Student: The target is a DUF3471 domain-containing protein from an unclassified Mucilaginibacter, possibly just one domain of it.

Target sequence: MKYILLLCLLIAGPRTITNVNQQQNALTIYLGKYQMTVRGQTGYIQISIKDGELLQTALWSGEQHALKHLTGDNFIMQGKDWSVKFMRDKKGTVVSVLVMGSDLWTKVNN

Starting antibody Fv: VH: QVQLVQSGAEVKKPGSSVKVSCKASGGNFSRTIISWVRQAPGQGLEWMGGIVVIDDYTNYAQKFQGRVTITADESTSTAYMELSSLRSEDTAVYYCARLELGTSNPLTGERERKEIWGQGTTVTVSS VL: QSALTQPASVSASPGQSITISCTGTSSDNLSSLRVSWYQQHPGKAPKLLIFDDSYRPSGVSHRFSGSKSGNTASLTISGLQAEDEADYYCSSHGIDIYVVFGTGTKVTVL

Computed backbone of the complex, before any changes:
Amino acid sequence: MKYILLLCLLIAGPRTITNVNQQQNALTIYLGKYQMTVRGQTGYIQISIKDGELLQTALWSGEQHALKHLTGDNFIMQGKDWSVKFMRDKKGTVVSVLVMGSDLWTKVNN
Amino acid sequence: QVQLVQSGAEVKKPGSSVKVSCKASGGNFSRTIISWVRQAPGQGLEWMGGIVVIDDYTNYAQKFQGRVTITADESTSTAYMELSSLRSEDTAVYYCARLELGTSNPLTGERERKEIWGQGTTVTVSS
Amino acid sequence: QSALTQPASVSASPGQSITISCTGTSSDNLSSLRVSWYQQHPGKAPKLLIFDDSYRPSGVSHRFSGSKSGNTASLTISGLQAEDEADYYCSSHGIDIYVVFGTGTKVTVL
Repeated sequence: MKYILLLCLLIAGPRTITNVNQQQNALTIYLGKYQMTVRGQTGYIQISIKDGELLQTALWSGEQHALKHLTGDNFIMQGKDWSVKFMRDKKGTVVSVLVMGSDLWTKVNN
Repeated sequence: QVQLVQSGAEVKKPGSSVKVSCKASGGNFSRTIISWVRQAPGQGLEWMGGIVVIDDYTNYAQKFQGRVTITADESTSTAYMELSSLRSEDTAVYYCARLELGTSNPLTGERERKEIWGQGTTVTVSS
Repeated sequence: QSALTQPASVSASPGQSITISCTGTSSDNLSSLRVSWYQQHPGKAPKLLIFDDSYRPSGVSHRFSGSKSGNTASLTISGLQAEDEADYYCSSHGIDIYVVFGTGTKVTVL
């Protein structure tokens, strides 16, 4: 019926805006600086957003890699194909990131 | 000298459950992954699941989803694996394996892995 | 989830070299995963020989070497000795803490 066509024209409203905000909010939980210490040496990585994707920067070298989202908290580091899994505490807060299944980087409180 | 000591052998009836313990001594238990791997007689290794202890995060192989529960108690440095609804096909040696996290050095590129295995626990399921 | 494919058995005389292959599937392509190798003597727990495709843990003999090309990983045992008679497993470490083992290879020293 003609009313069905009118309803289809109205679906572009709040749902579309909500989806964009949910996508941005979902990525913002990963942002921050993470550290790892091995034999007295401490390294830092920075997780930021660039062009709608997470970007990992190694602060000791400036090397950068985009993180492609796979599923849930799992990403893959572009160019190296390394697994990147963010870990949460029981409250759902991101507290660390596990790279290659064994390199554990702990989130630094700013 | 990190060691993993598992609980003793078990004989179980079909339909029951078994809970195997894996006690770690030495090292930082919280910063580990504990995996459970089984091996049926004359068969290969089969990963069942694992836990990232510090985050209490578990993942399980699809085959065991719904029957296996993996937990860790940081106060006793002990991991547990419970398998329910046992069948004769669950007769196997059950191993725990401990991977220490953060042993490689990304700053230098040095790669190191500290992984140790328990002695195994034989579980026999028979009528 | 499919096991990684290995030959069922390999044999050689003392002093010779052998190579054991490990092939992934389309869903578990080894080019983007990290491969480990394990040795298992009868009645004993597995022992890690190789991790991250090609690295040896401290205390593992230089006679063991690992490599990976595309979807195939290889373990080479040089200077074969009687104590090398054992079962050998590859494993892949996925994008989560998920692990897939190979089918296993029995090595016989003639």

Tutor: The structures are predicted, and every binding outcome is computed from their interfaces rather than measured.

Student: Numbering sequentially along the heavy chain (HC) and light chain (LC), take HC Leu99Phe. This CDR-H3 leucine only grazes target Gly101 and Ser102. Is the swap positive, negative or null for predicted affinity?

Tutor: Negative, most likely. Phenylalanine rests against target Ser102, but a small polar residue offers a ring little, and the bulk may disturb the loop. The starting design remains the parent sequence, the best so far.

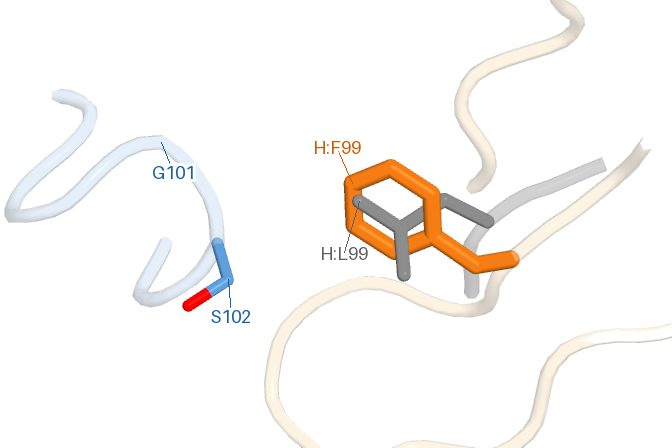
HC Leu99Phe beside target Gly101 and Ser102, with the old side chain gray, the new one orange and target residues blue. Throughout, dashed lines are the polar contacts of just the one model drawn; the description keeps to bonds found in a majority of the models.

Student: HC Tyr57, in CDR-H2, lies against target Lys85 and Met87. Would Tyr57His be expected to raise or lower binding?

Tutor: Raise it, most likely. Histidine keeps Lys85 but leaves Met87. Elsewhere, HC Arg31 reaches target Leu104 and HC Leu101 reaches target Leu98, while HC Leu107 loses target Gln41. The smaller ring may let neighbouring loops settle better. His57 joins the parent sequence.

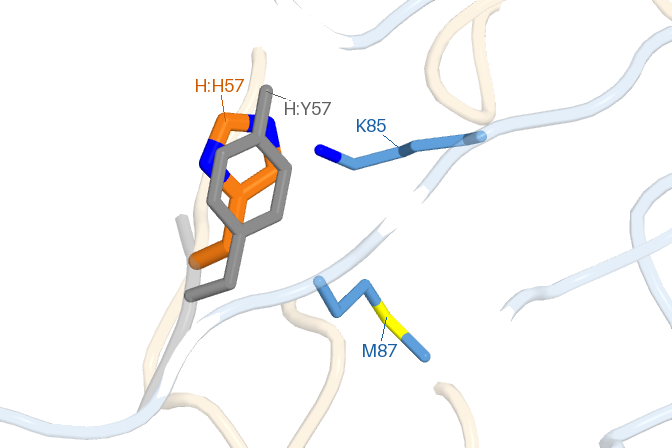
HC Tyr57His with target Lys85 and Met87.

Student: HC Pro106, in CDR-H3, nestles against target Met36, Trp60 and Trp105. How does Pro106Phe affect the computed favourability of binding?

Tutor: It goes down. Phenylalanine touches the same residues. HC Leu107 trades target Thr42 for Gln41, and HC Arg31 loses target Leu104. Proline restrains the backbone and sits well against aromatic rings, so it may supply a shape that phenylalanine cannot. Pro106 stays.

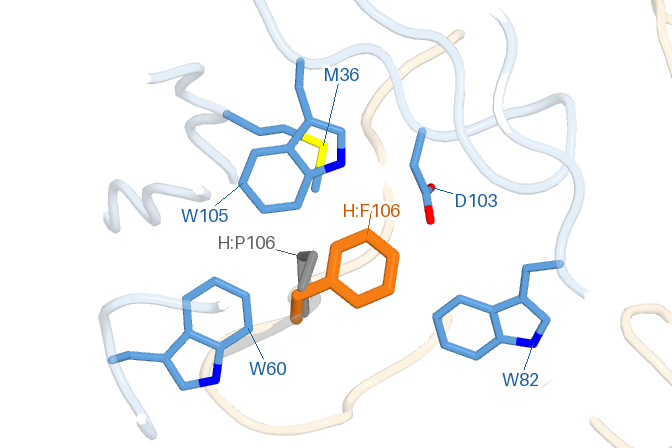
HC Pro106Phe with target Met36, Trp60 and Trp105.

Student: LC Asp96, in CDR-L3, touches target Asn74 and forms a salt bridge with target Lys85. Is the Asp96Gly mutant predicted to hold on more tightly?

Tutor: Seemingly not; its modelled grip loosens sharply. Glycine hardly reaches either residue, and HC Leu107 loses target Thr42. Removing the carboxylate takes away the lysine's charge partner, which is the likely cost. Asp96 stays.

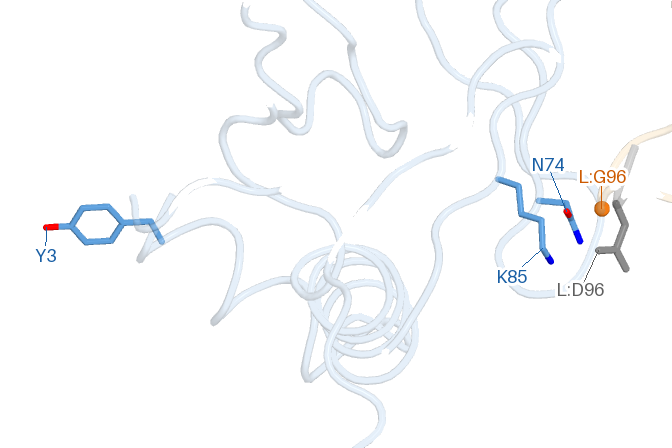
LC Asp96Gly with target Asn74 and Lys85.

Student: HC Leu101, in CDR-H3, sits against target Leu98, Ser102 and Leu104. True or false: Leu101Phe changes predicted binding very little.

Tutor: False; predicted binding deteriorates. The ring keeps those partners, and HC His57 and Leu99 pick up target Met87 and Ser102, respectively. But HC Gly102 loses its backbone hydrogen bond to target Ser102, and the contacts of HC Arg31 with target Leu104 and HC Leu107 with target Thr42 disappear. The larger side chain probably nudges the adjacent backbone out of place. Leu101 stays.

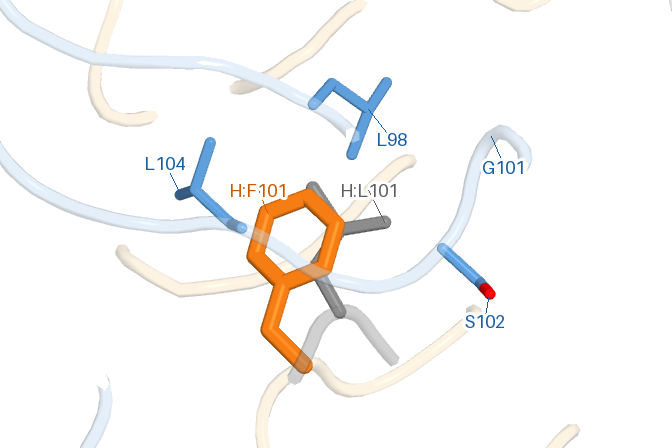
HC Leu101Phe with target Leu98, Ser102 and Leu104.

Student: In the parent sequence, HC Asp55 of CDR-H2 leans on target Met87. How would you rate Asp55Tyr for predicted affinity?

Tutor: Strongly positive, most likely. Tyrosine spreads across target Met87, Val95 and Ser96 and hydrogen-bonds to Ser96. HC His57 regains Met87, though HC Arg31 loses target Leu104. This largely nonpolar patch probably suits a ring with a polar tip much better than a charge, which is costly to strip of water. Tyr55 is carried forward.

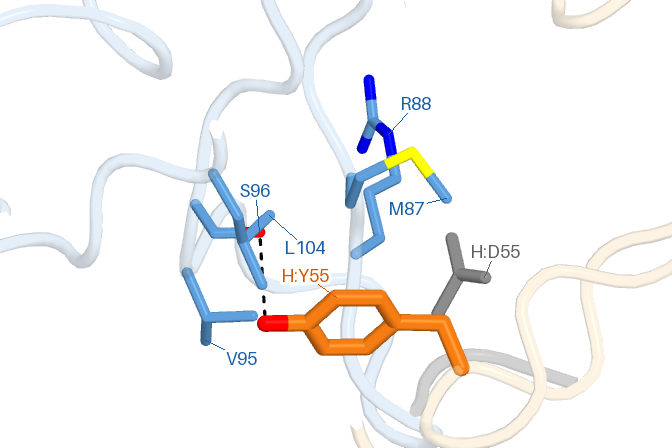
HC Asp55Tyr with target Met87, Val95 and Ser96.

Student: With Tyr55 in place, HC Pro106 still meets target Met36, Trp60 and Trp105. Should Pro106Phe raise or lower binding in this background?

Tutor: Lower it considerably, the prediction says. The ring keeps those partners and adds target Val38, Gln41, Thr42 and Gly43. HC Arg111 gains a hydrogen bond to target Ser102, LC Arg34 reaches target Met100, and HC Leu107 again trades Thr42 for Gln41. However, HC Asn105 loses both its contact with Val38 and its hydrogen bond to Gln41. The ring seems to gain ground by displacing its neighbour, so the proline stays.

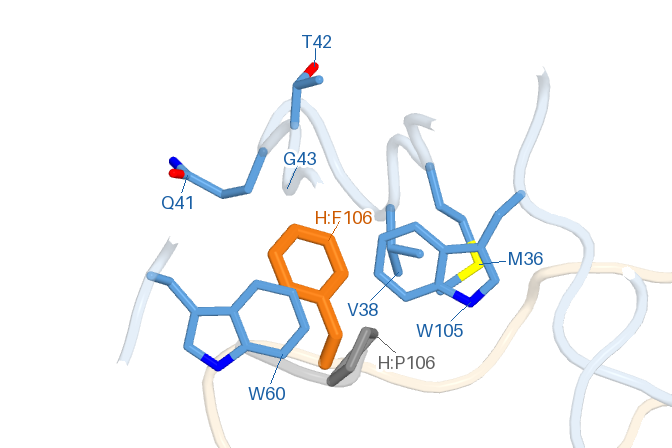
HC Pro106Phe with target Met36, Val38, Gln41, Trp60 and Trp105.

Student: LC Asn29, in CDR-L1, has no consistent contact with the target. What does Asn29Ser do to the computed favourability of binding?

Tutor: It is essentially unaffected. Serine makes no lasting contact either, so this small polar exchange probably goes unnoticed at the interface. The parent sequence is unchanged.

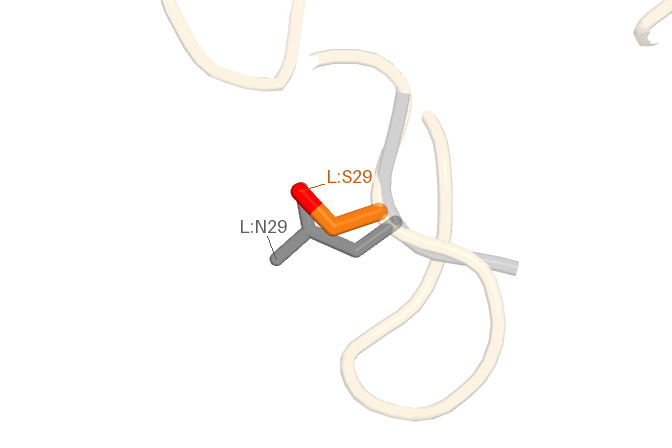
LC Asn29Ser, with no target residue near enough to be drawn.

Student: LC Arg34, also in CDR-L1, hydrogen-bonds to the backbone of target Asp81. Does the Arg34Leu mutant hold the target more tightly in the model?

Tutor: Seemingly yes, its predicted grip tightens. Leucine gives up the hydrogen bond and settles against target Met100. Covering that hydrophobic side chain is plausibly worth more than a polar bond that water could also supply. Leu34 enters the parent sequence.

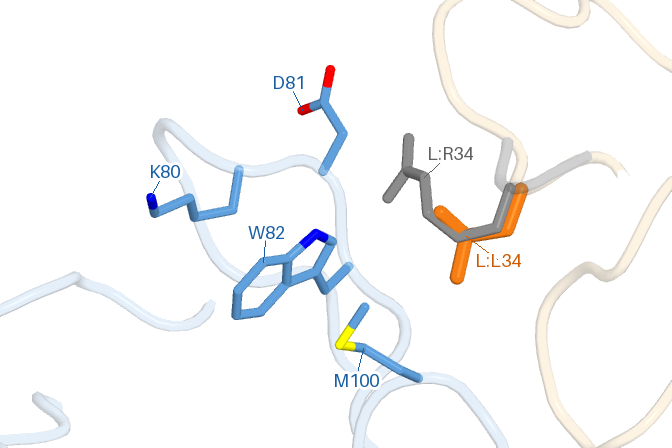
LC Arg34Leu with target Asp81 and Met100.

Student: Nearby, LC Ser32 touches target Asp81. True or false: Ser32Leu makes little difference to predicted binding.

Tutor: True. Leucine touches the same aspartate and finds no new partner. A charged residue presumably offers it little hydrophobic surface to bury. Ser32 stays.

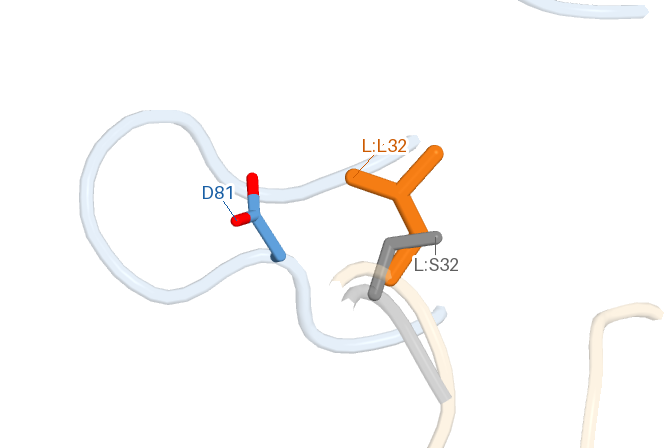
LC Ser32Leu with target Asp81.

Student: What about an aromatic ring in place of that serine beside target Asp81? Is LC Ser32Phe positive, negative or null for predicted affinity?

Tutor: Null, most likely. Phenylalanine also contacts only Asp81. The position seems to have room for bulk without rewarding it, and the parent sequence keeps serine.

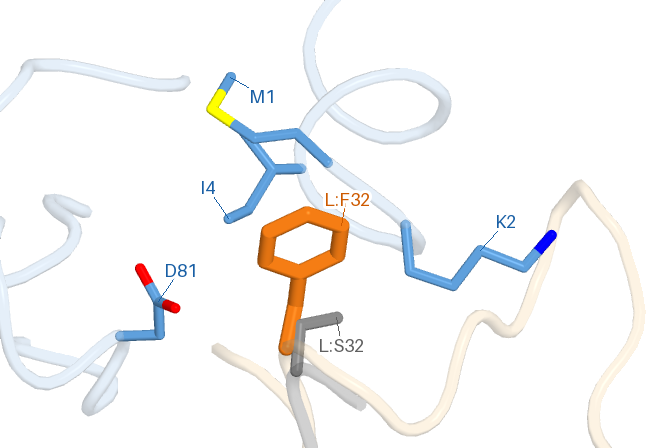
LC Ser32Phe with target Asp81, Met1, Lys2 and Ile4.

Student: LC Ile95, in CDR-L3, rests on target Leu70 and Ser83. Would Ile95Leu be expected to raise or lower binding?

Tutor: Neither; it would likely leave binding about the same. Leucine keeps both contacts, suggesting that this spot accepts either branching pattern in a hydrophobic side chain of this size. Ile95 stays.

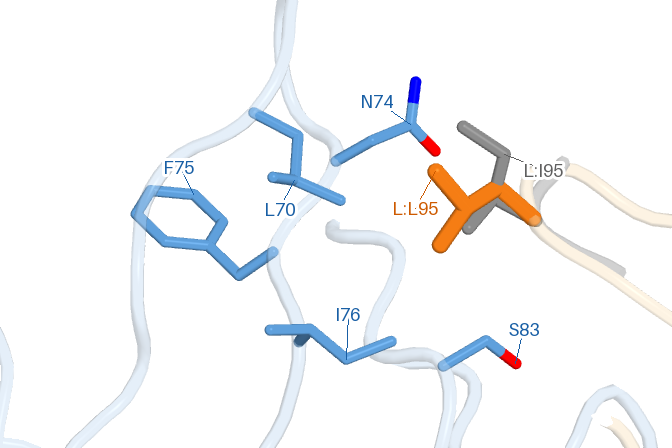
LC Ile95Leu with target Leu70 and Ser83.

Student: HC Gly102, in CDR-H3, makes a backbone-to-backbone hydrogen bond with target Ser102. How does Gly102Met affect the computed favourability of binding?

Tutor: It falls steeply. The hydrogen bond survives, and methionine adds contacts with target Met36 and Leu104. LC Ile95 gains target Asn74, while LC Ser32 loses target Asp81. These contacts don't explain so large a drop. Perhaps the loop needs a backbone shape, or a close approach, that glycine allows best. Gly102 stays.

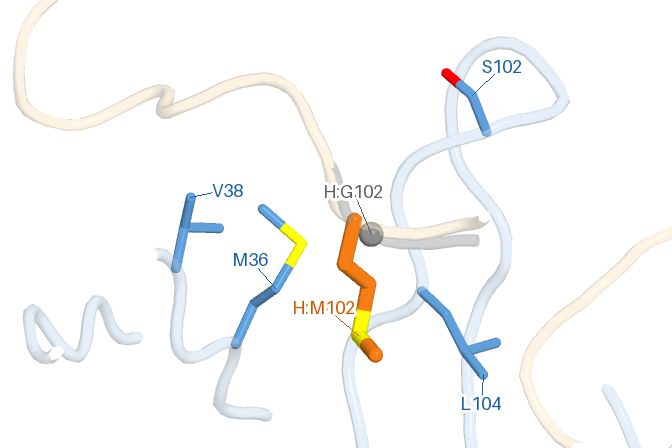
HC Gly102Met with target Met36, Ser102 and Leu104.

Student: Back at HC Pro106, against target Met36, Trp60 and Trp105, is the Pro106Tyr mutant predicted to hold on more tightly?

Tutor: Seemingly not; its modelled grip is far looser. Tyrosine keeps Trp105 but leaves Met36 and Trp60, instead touching target Trp82 and Asp103 and hydrogen-bonding to target Gln56. As with phenylalanine, new contacts apparently cannot replace proline's compact fit and backbone restraint. The parent sequence keeps Pro106.

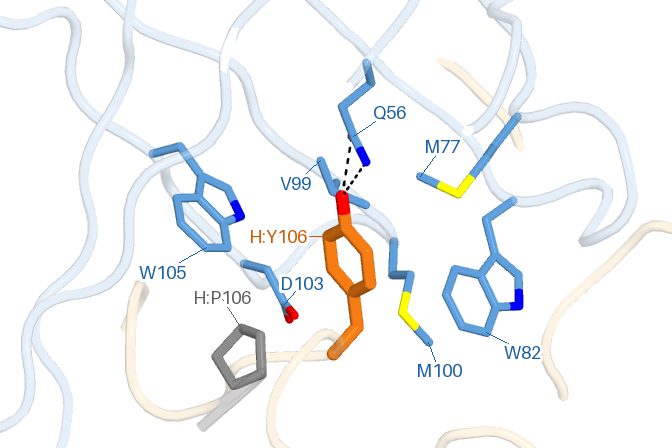
HC Pro106Tyr with target Gln56, Trp82, Asp103 and Trp105.

Student: LC Asp96 still lies against target Lys85 and forms its salt bridge. True or false: Asp96Ile changes predicted binding very little.

Tutor: False; predicted binding deteriorates greatly. Isoleucine touches target Asn74, and the salt bridge is gone. LC Ile97 now contacts Lys85 but cannot balance its charge, and LC Ser32 loses target Asp81. Both glycine and isoleucine fare much worse here, which points to the missing charge rather than size. Asp96 stays.

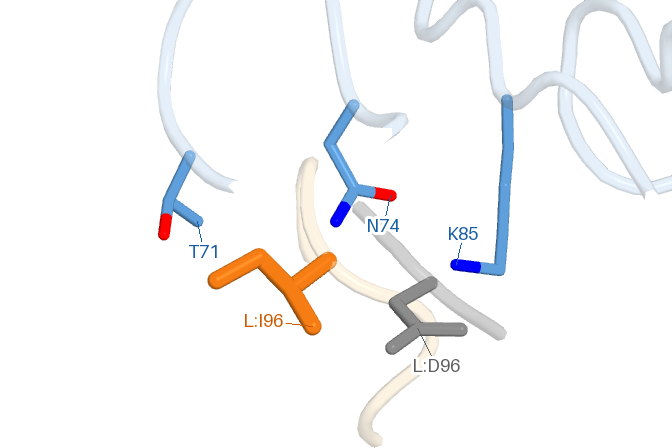
LC Asp96Ile with target Asn74 and Lys85.

Student: Which design comes out best overall?

Tutor: The one carrying HC Tyr57His, HC Asp55Tyr and LC Arg34Leu. It is predicted to bind far better than the start, and its modelled interface is confident.

Final sequence: VH: QVQLVQSGAEVKKPGSSVKVSCKASGGNFSRTIISWVRQAPGQGLEWMGGIVVIYDHTNYAQKFQGRVTITADESTSTAYMELSSLRSEDTAVYYCARLELGTSNPLTGERERKEIWGQGTTVTVSS VL: QSALTQPASVSASPGQSITISCTGTSSDNLSSLLVSWYQQHPGKAPKLLIFDDSYRPSGVSHRFSGSKSGNTASLTISGLQAEDEADYYCSSHGIDIYVVFGTGTKVTVL

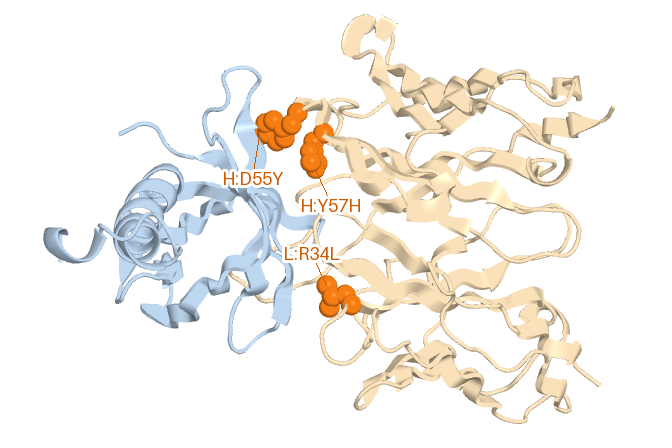
The final complex, with the target pale blue, the binder pale orange and side chains that differ from the start as orange spheres.

Student: So what does this target want from a binder?

Tutor: The predictions favor covering its nonpolar patches with side chains that fit. Tyrosine at HC 55, over target Met87, Val95 and Ser96, gives the largest gain. Histidine is preferred to tyrosine at HC 57, by target Lys85, and leucine to arginine at LC 34, by target Met100.

They also favor preserving CDR-H3: leucine at HC 101 against target Ser102 and Leu104, glycine at HC 102 bonded to the target backbone, and proline at HC 106 against target Met36, Trp60 and Trp105. LC 96 appears to need its negative charge opposite target Lys85. Other polar links persist, though no swap tests them directly: HC Asn105 with target Gln41, HC Glu110 with target Arg39, and HC Arg111 with target Asp103.

LC 29, 32 and 95 tolerate the swaps tried without predicted gain. The predictions argue against removing the LC Asp96 charge or adding bulk at HC 99, 101, 102 or 106, even when the larger side chain touches more of the target.